User: The target is a DUF551 domain-containing protein from Morganella.

Target sequence: MQNRISHIEPQRDEYGFWSHPEIPAMEAPDEVKAWLNENNLEYGRTNLEDDLNSDDPAWVAYFENGNPDCSLWQPTPPAGDGWIMAWITDTDDGPACVWVRYKD

Starting nanobody, numbered sequentially along the chain: QVQLQESGGGLVQAGGSLRLSCAASGTIVSLSISGWYRQAPGKEREFVATIYRLGGTEYADSVKGRFTISRDNAKNTVYLQMNSLKPEDTAVYYCAVLDADPLPAYYWGQGTQVTVSS

Structure prediction before any mutation:
Amino acid sequence: MQNRISHIEPQRDEYGFWSHPEIPAMEAPDEVKAWLNENNLEYGRTNLEDDLNSDDPAWVAYFENGNPDCSLWQPTPPAGDGWIMAWITDTDDGPACVWVRYKD
Amino acid sequence: QVQLQESGGGLVQAGGSLRLSCAASGTIVSLSISGWYRQAPGKEREFVATIYRLGGTEYADSVKGRFTISRDNAKNTVYLQMNSLKPEDTAVYYCAVLDADPLPAYYWGQGTQVTVSS
């Protein structure tokens, strides 16, 4: 229980990105996979591009108009219960929200 | 895998300027989301600057107005222009590139020393 990650309301920066403060900064993808396994976590991902319709103002602003600010996007959690928002992060495919959940 | 090489550090007088460079190589990760961090002796690594995919920039309050992050995609290089340097800017400066597939992880360079003398 001492290492369980809390639900925290994100404090998004001026572009709408955020990292959960209880999740350590990790080097290289293999460290992230090890961290998930060690903590009995699974992950889910919501991409802004797929989460919003292509006529949504937030979708248009980012993908058509090149606006780096995704603050109006409220990411949809994956199906099921227990998802904790872990990152709202920029990616080569646009903004993404990464969620984690304890297995069991 | 991504490899990052910092350069441009050194010894400089207070009030002076330095330009750090970070060249990326490797098979998988672009420099689209890049940043600079620094670590002074006996302190934790701290955020300095980030540049996002679409060009938005964020800076630590302690460097706003003095430091500028930029990116040259043709050279696969990220820069940190440091002006009006102060002794408290003395640190090892690390380049960082974010790879968010499947989860956010940073690739770090080995660091370059910046020493600002009074």

Expert: The structures and effects described here come from a prediction model, so real binding may differ.

User: What does L to V at position 103 do?

Expert: It is predicted to destabilize the complex severely. The binder's L103, in CDR3, rests against a hydrophobic patch of target V32, L36, Y43 and V98. With valine, no reliable binding pose emerges, perhaps because the shorter side chain cannot fill the patch. The starting design remains the parent.

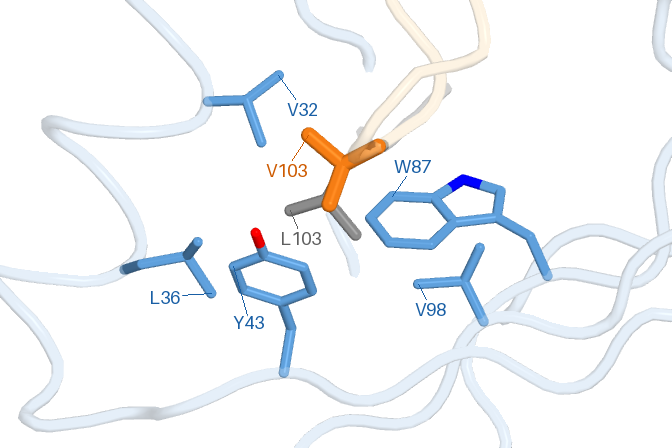
L to V at position 103 beside target V32, L36, Y43, W87 and V98, with the old side chain gray, the new one orange and target residues blue. Each close-up shows one of several predicted models, with close polar atoms joined by dashes; the discussion ignores those that don't recur across predictions.

User: What about S to K at position 32?

Expert: Predicted binding is reduced. In CDR1, the serine's hydrogen bond to target D92 becomes a salt bridge. However, the binder's S30 loses its own bond to D92, and its R53 shifts contacts, gaining a salt bridge with target D90. The added charge pairs may not repay this rearrangement.

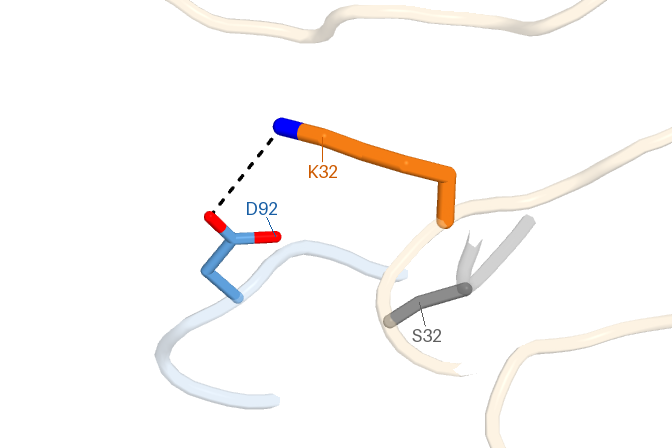
S to K at position 32, with target D92.

User: And R to H at position 53 with L to T at position 98?

Expert: The calculation strongly disfavors the pair. In the parent, R53 of CDR2 hydrogen-bonds to target Y62, D90 and D92, while L98 of CDR3 only grazes target T89 and D90. The variant cannot be placed with confidence, and this result alone cannot apportion the blame.

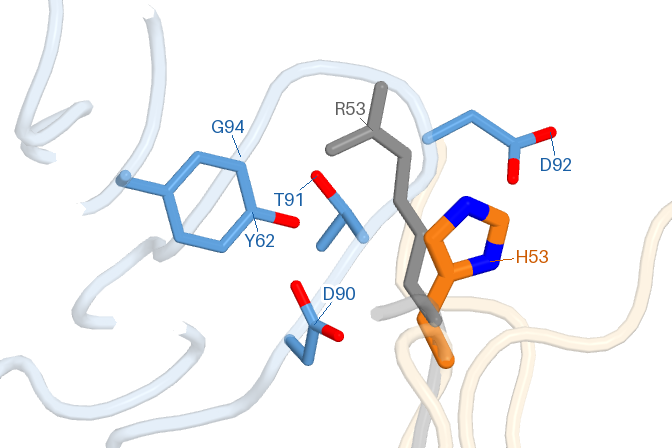
R to H at position 53, near target Y62, D90, T91, D92 and G94.

User: How does S to D at position 32 fare?

Expert: It is predicted to be helpful, and this variant becomes the parent. The hydrogen bond to target D92 gives way to two nearby negative charges, which would normally repel. The binder's L103 does gain contact with target W87, but the local contacts do not explain the improvement.

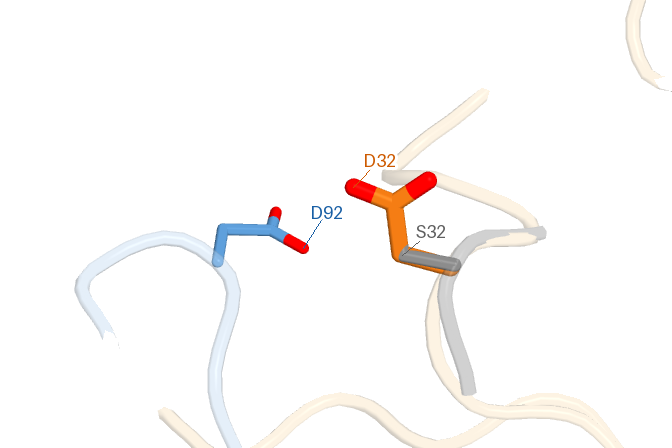
S to D at position 32, with target D92.

User: What happens with I to Y at position 33?

Expert: Predicted binding drops sharply. This CDR1 isoleucine lies against target D90 and T91, whereas tyrosine finds no lasting contact. The binder's A100 also loses its packing against target T91, and its L103 loses target W87 and V98. The large ring may disturb how the neighboring CDR3 sits.

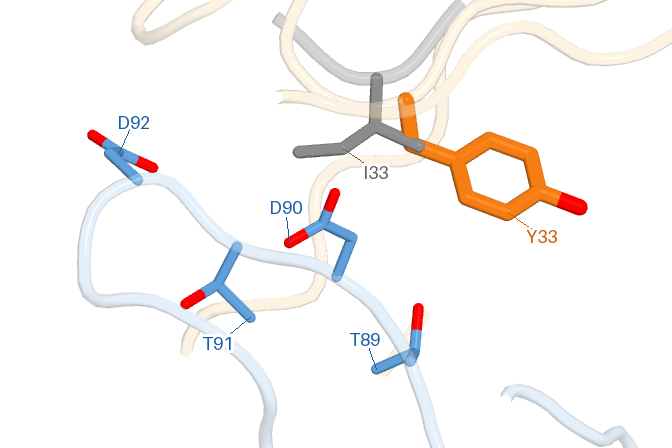
I to Y at position 33, near target T89, D90, T91 and D92.

User: Suppose I to Y at position 33 comes with L to V at position 98?

Expert: The combination is predicted to be harmful. The tyrosine touches target D90 but not T91, and the valine makes no consistent target contact. Hydrogen bonds from binder S30 to target D92 and from binder R53 to target Y62 disappear. The setback is smaller than with tyrosine alone, so valine may help accommodate the ring.

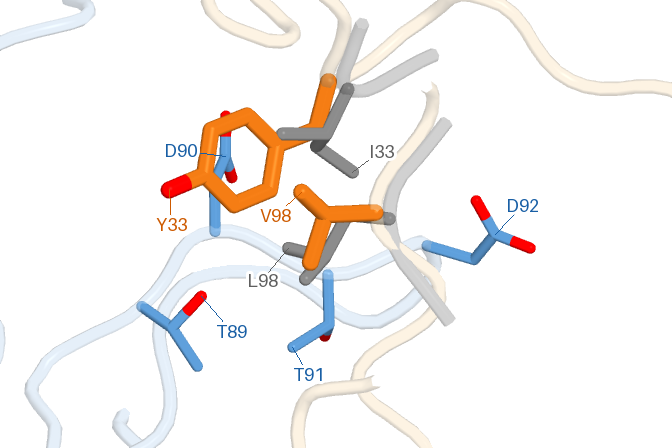
I to Y at position 33 and L to V at position 98, near target T89, D90, T91 and D92.

User: What about E to Y at position 58?

Expert: This mutation is strongly disfavored by the calculation. The CDR2 glutamate sits near the like charges of target D13 and E14. Tyrosine removes that repulsion and leans on D13, but CDR3 loses packing against target W87, T89 and V98. The ring may relieve one end of the interface at the other's expense.

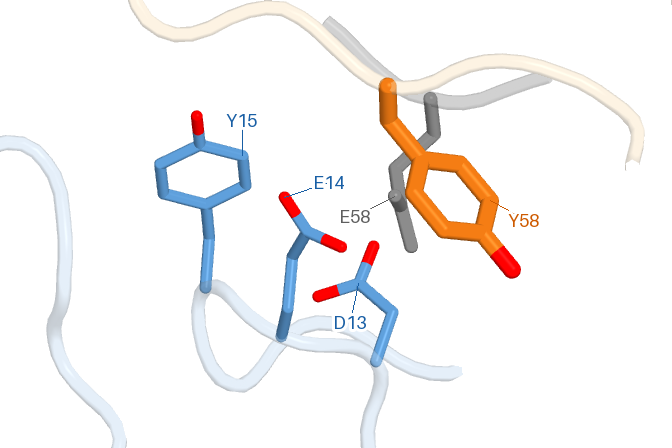
E to Y at position 58, beside target D13, E14 and Y15.

User: And L to T at position 98 by itself?

Expert: It is predicted to destabilize the complex greatly. Although the leucine only brushes target T89 and D90, threonine leaves no dependable pose. A hydrophobic residue here may support the shape of CDR3. This mutation could also be enough to account for the earlier result with histidine at 53.

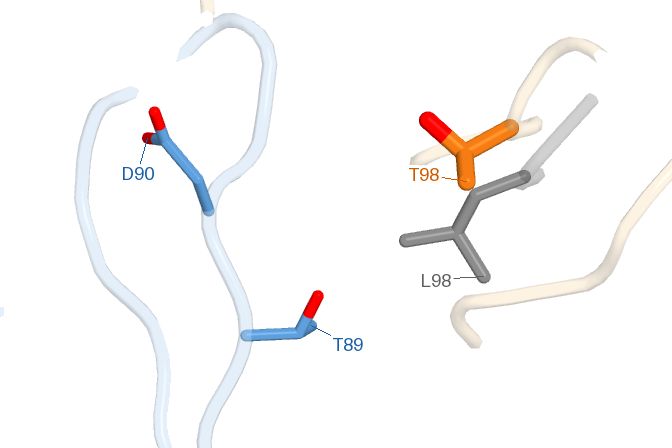
L to T at position 98, near target T89 and D90.

User: What does P to V at position 102 do?

Expert: Predicted binding is greatly reduced. The binder's P102 sits against Y43 on a target strand, and with valine the binder has no convincing placement. Proline restricts the backbone, so it may hold CDR3 in a shape that presents the adjacent L103.

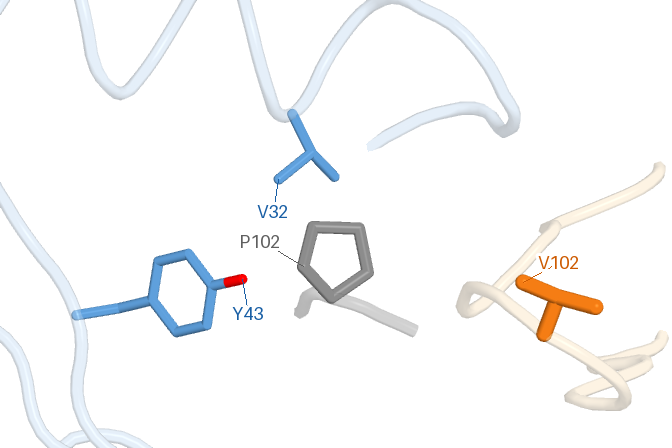
P to V at position 102, overlaid on the parent's pose, with target V32 and Y43.

User: How about T to Y at position 57?

Expert: The calculation disfavors it heavily. T57 in CDR2 makes a backbone hydrogen bond to target Y15, while tyrosine only skims target E14 and Y15. The binder's L103 also loses target W87 and V98, suggesting that the bulkier residue shifts the binder's seating.

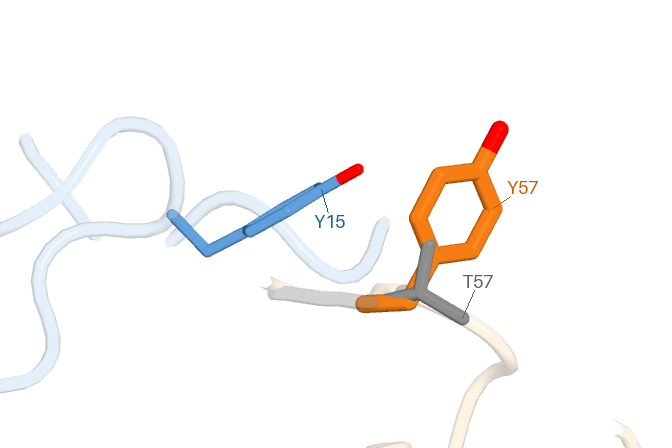
T to Y at position 57, beside target Y15.

User: What is the effect of R to N at position 53?

Expert: It is predicted to be very harmful. Asparagine keeps the hydrogen bonds to target Y62 and D90, but loses arginine's packing against Y62 and D92 and its bond to the T91 backbone. Length and positive charge probably both matter beside this acidic loop.

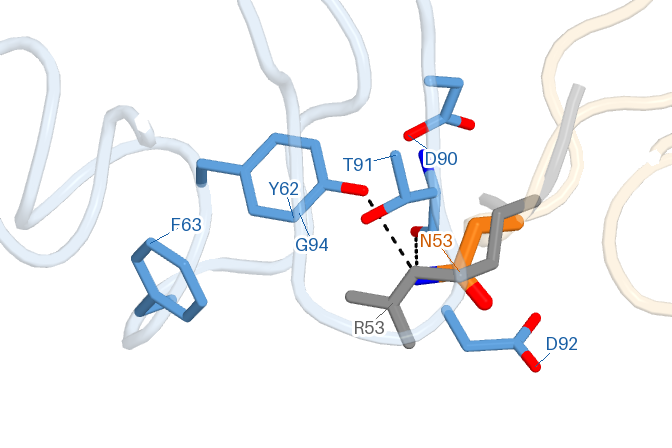
R to N at position 53, among target Y62, F63, D90, T91, D92 and G94.

User: And L to F at position 54 with L to R at position 103?

Expert: Together they are predicted to destabilize the complex markedly. The parent's L54, in CDR2, nestles against target Y62, G66 and P68, and its L103 against target V32, W35, L36, Y43, W87 and V98. No trustworthy pose remains. Burying arginine in that hydrophobic pocket is plausibly costly, but neither mutation is isolated.

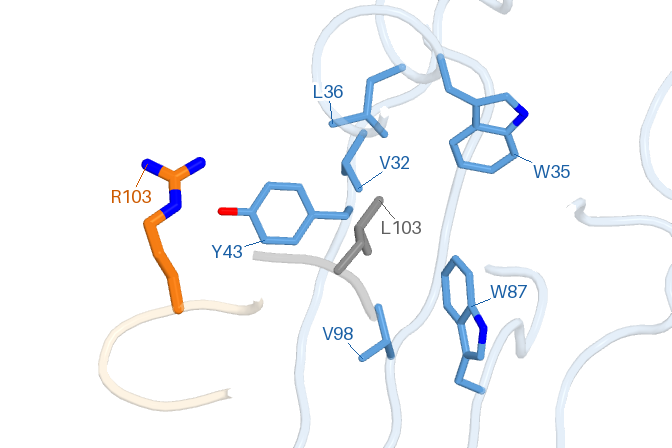
L to R at position 103, overlaid on the parent's pose, with target V32, W35, L36, Y43, W87 and V98.

User: What about Y to F at position 52?

Expert: Predicted binding falls steeply. Y52 in CDR2 hydrogen-bonds to target D13 and presses against target Y15, F17 and D90. Phenylalanine keeps the ring but yields no reliable pose, which points to the hydroxyl and its bond to D13 as an anchor.

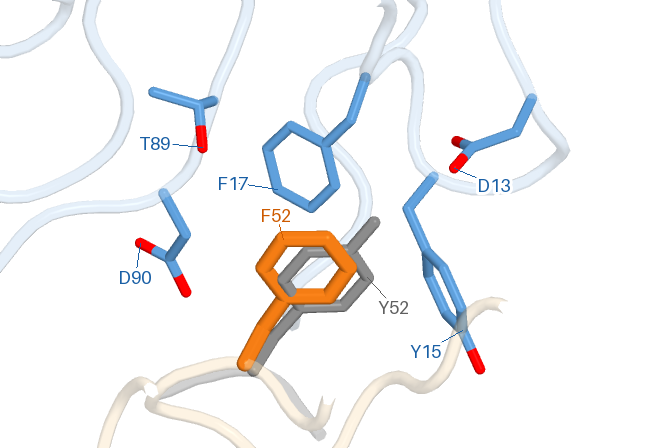
Y to F at position 52, near target D13, Y15, F17, T89 and D90.

User: How does L to Q at position 54 fare?

Expert: The calculation finds it strongly unfavorable. Leucine offers a compact nonpolar surface to target Y62, G66 and P68. With glutamine the binding pose is uncertain, possibly because a polar amide suits that surface poorly.

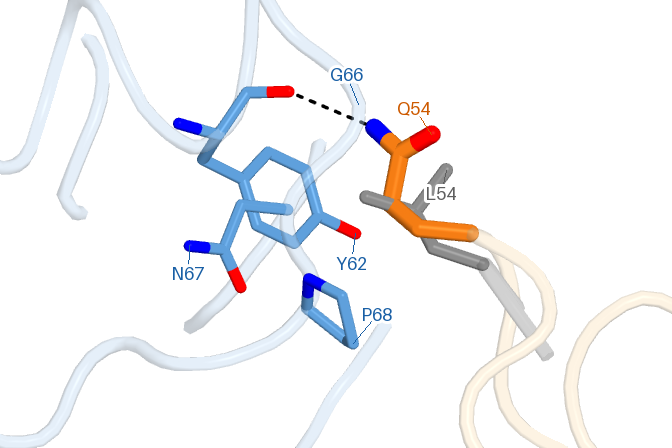
L to Q at position 54, beside target Y62, G66, N67 and P68.

User: What about E to L at position 58 with L to V at position 98?

Expert: This pair is predicted to stabilize the complex, and both mutations join D32 in the new parent. Leucine replaces the repelling glutamate and packs against target D13, E14 and Y15. Valine has no steady hold on the target, and binder I33 and A100 lose packing against target T91. Removing the charge without adding a ring may help, though neither mutation can be credited alone.

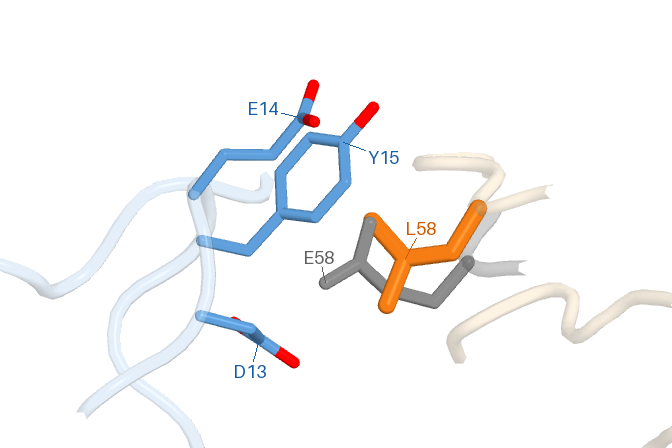
E to L at position 58, beside target D13, E14 and Y15.

User: What does Y to F at position 52 do in this parent?

Expert: It is again predicted to be very harmful. The tyrosine still bonds to target D13 and packs against target Y15, F17 and D90, and phenylalanine again gives no credible pose. The hydroxyl appears necessary in both backgrounds.

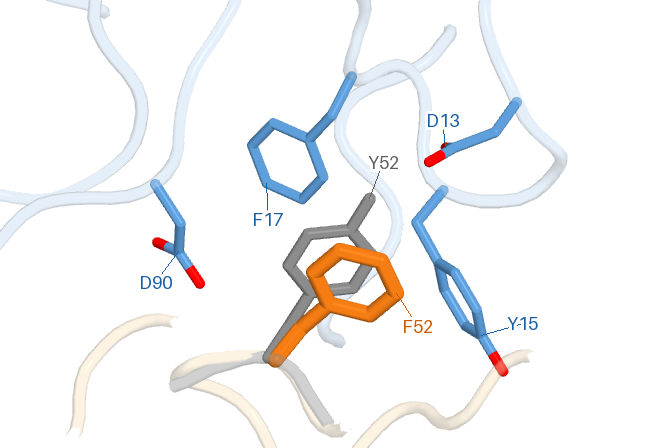
Y to F at position 52, overlaid on the parent's pose, with target D13, Y15, F17 and D90.

User: And L to W at position 54?

Expert: Predicted binding is much reduced. Leucine fits against target Y62, G66 and P68, whereas the tryptophan variant has no well-defined placement. Taken with the glutamine result, this suggests that the site selects for size as well as hydrophobicity.

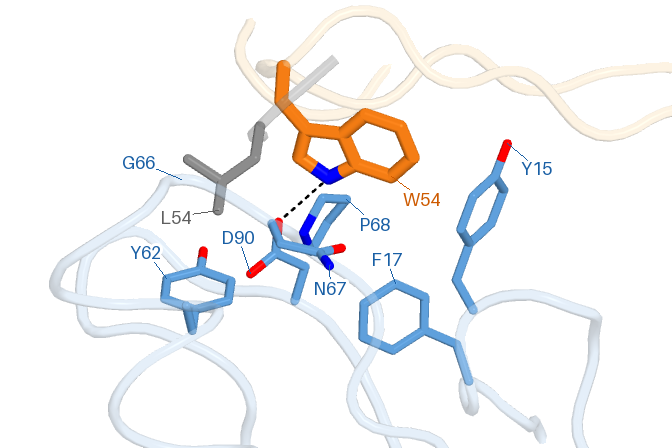
L to W at position 54, near target Y15, F17, Y62, G66, N67, P68 and D90.

User: What about R to H at position 53 with L to I at position 54?

Expert: The calculation disfavors this variant. Histidine keeps the backbone hydrogen bond to target D90 and touches T91 and D92, but lacks the salt bridge that arginine makes with D92 in this parent. Isoleucine retains leucine's contacts and adds target N67 and a backbone bond to D90, while binder I33 loses D90. The missing salt bridge is a plausible cause, though the two effects cannot be separated.

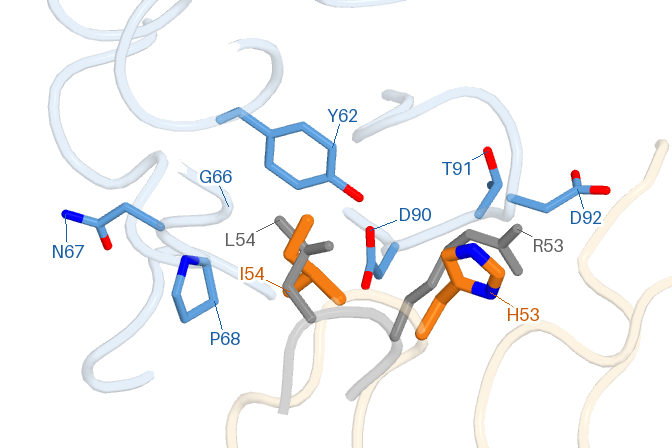
R to H at position 53 and L to I at position 54, near target Y62, G66, N67, P68, D90, T91 and D92.

User: What happens with I to L at position 33?

Expert: Predicted binding is improved, and the mutation is kept. Isoleucine packs against target D90, while leucine only lightly touches T89 and D90. The binder's L103 gains contact with target W35, so the benefit may be indirect, through better seating of CDR3.

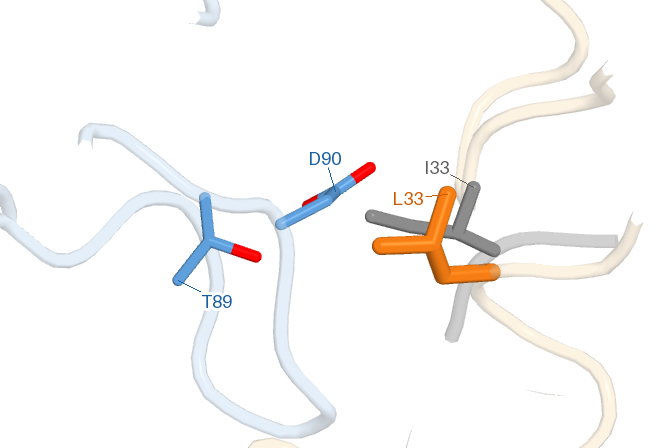
I to L at position 33, near target T89 and D90.

User: Which design is best overall?

Expert: That variant is, with predicted binding far better than at the start and a confidently modelled interface. It carries S to D at position 32, I to L at position 33, E to L at position 58 and L to V at position 98.

Final sequence: QVQLQESGGGLVQAGGSLRLSCAASGTIVSLDLSGWYRQAPGKEREFVATIYRLGGTLYADSVKGRFTISRDNAKNTVYLQMNSLKPEDTAVYYCAVVDADPLPAYYWGQGTQVTVSS

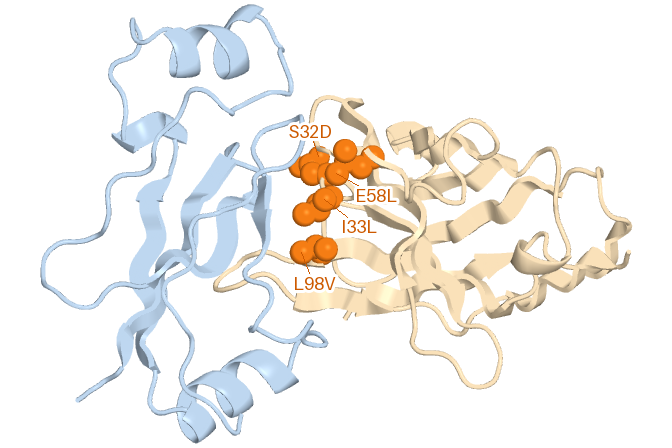
The whole final complex, with the target pale blue, the binder pale orange and side chains that differ from the start as orange spheres.

User: What does this target want from a binder?

Expert: The predictions favor two anchoring regions. In CDR3, P102 lies against target Y43, and L103 fills the hydrophobic pocket of target V32, W35, Y43, W87 and V98. In CDR2, they favor Y52 with its hydroxyl for target D13, a long, positive R53 by the acidic D90 to D92 loop, a medium-sized aliphatic L54 against target Y62 and P68, and a compact T57 by target Y15.

Around these anchors, the calculation prefers aspartate at binder position 32, leucine at 33, and leucine at 58 together with valine at 98. It argues against tyrosine at 33, 57 or 58, tryptophan at 54, polar replacements at 54 or 98, and shortening 53 or 103. Charge pairing alone is a poor guide here: at position 32, the like-charged aspartate is favored over the salt-bridging lysine.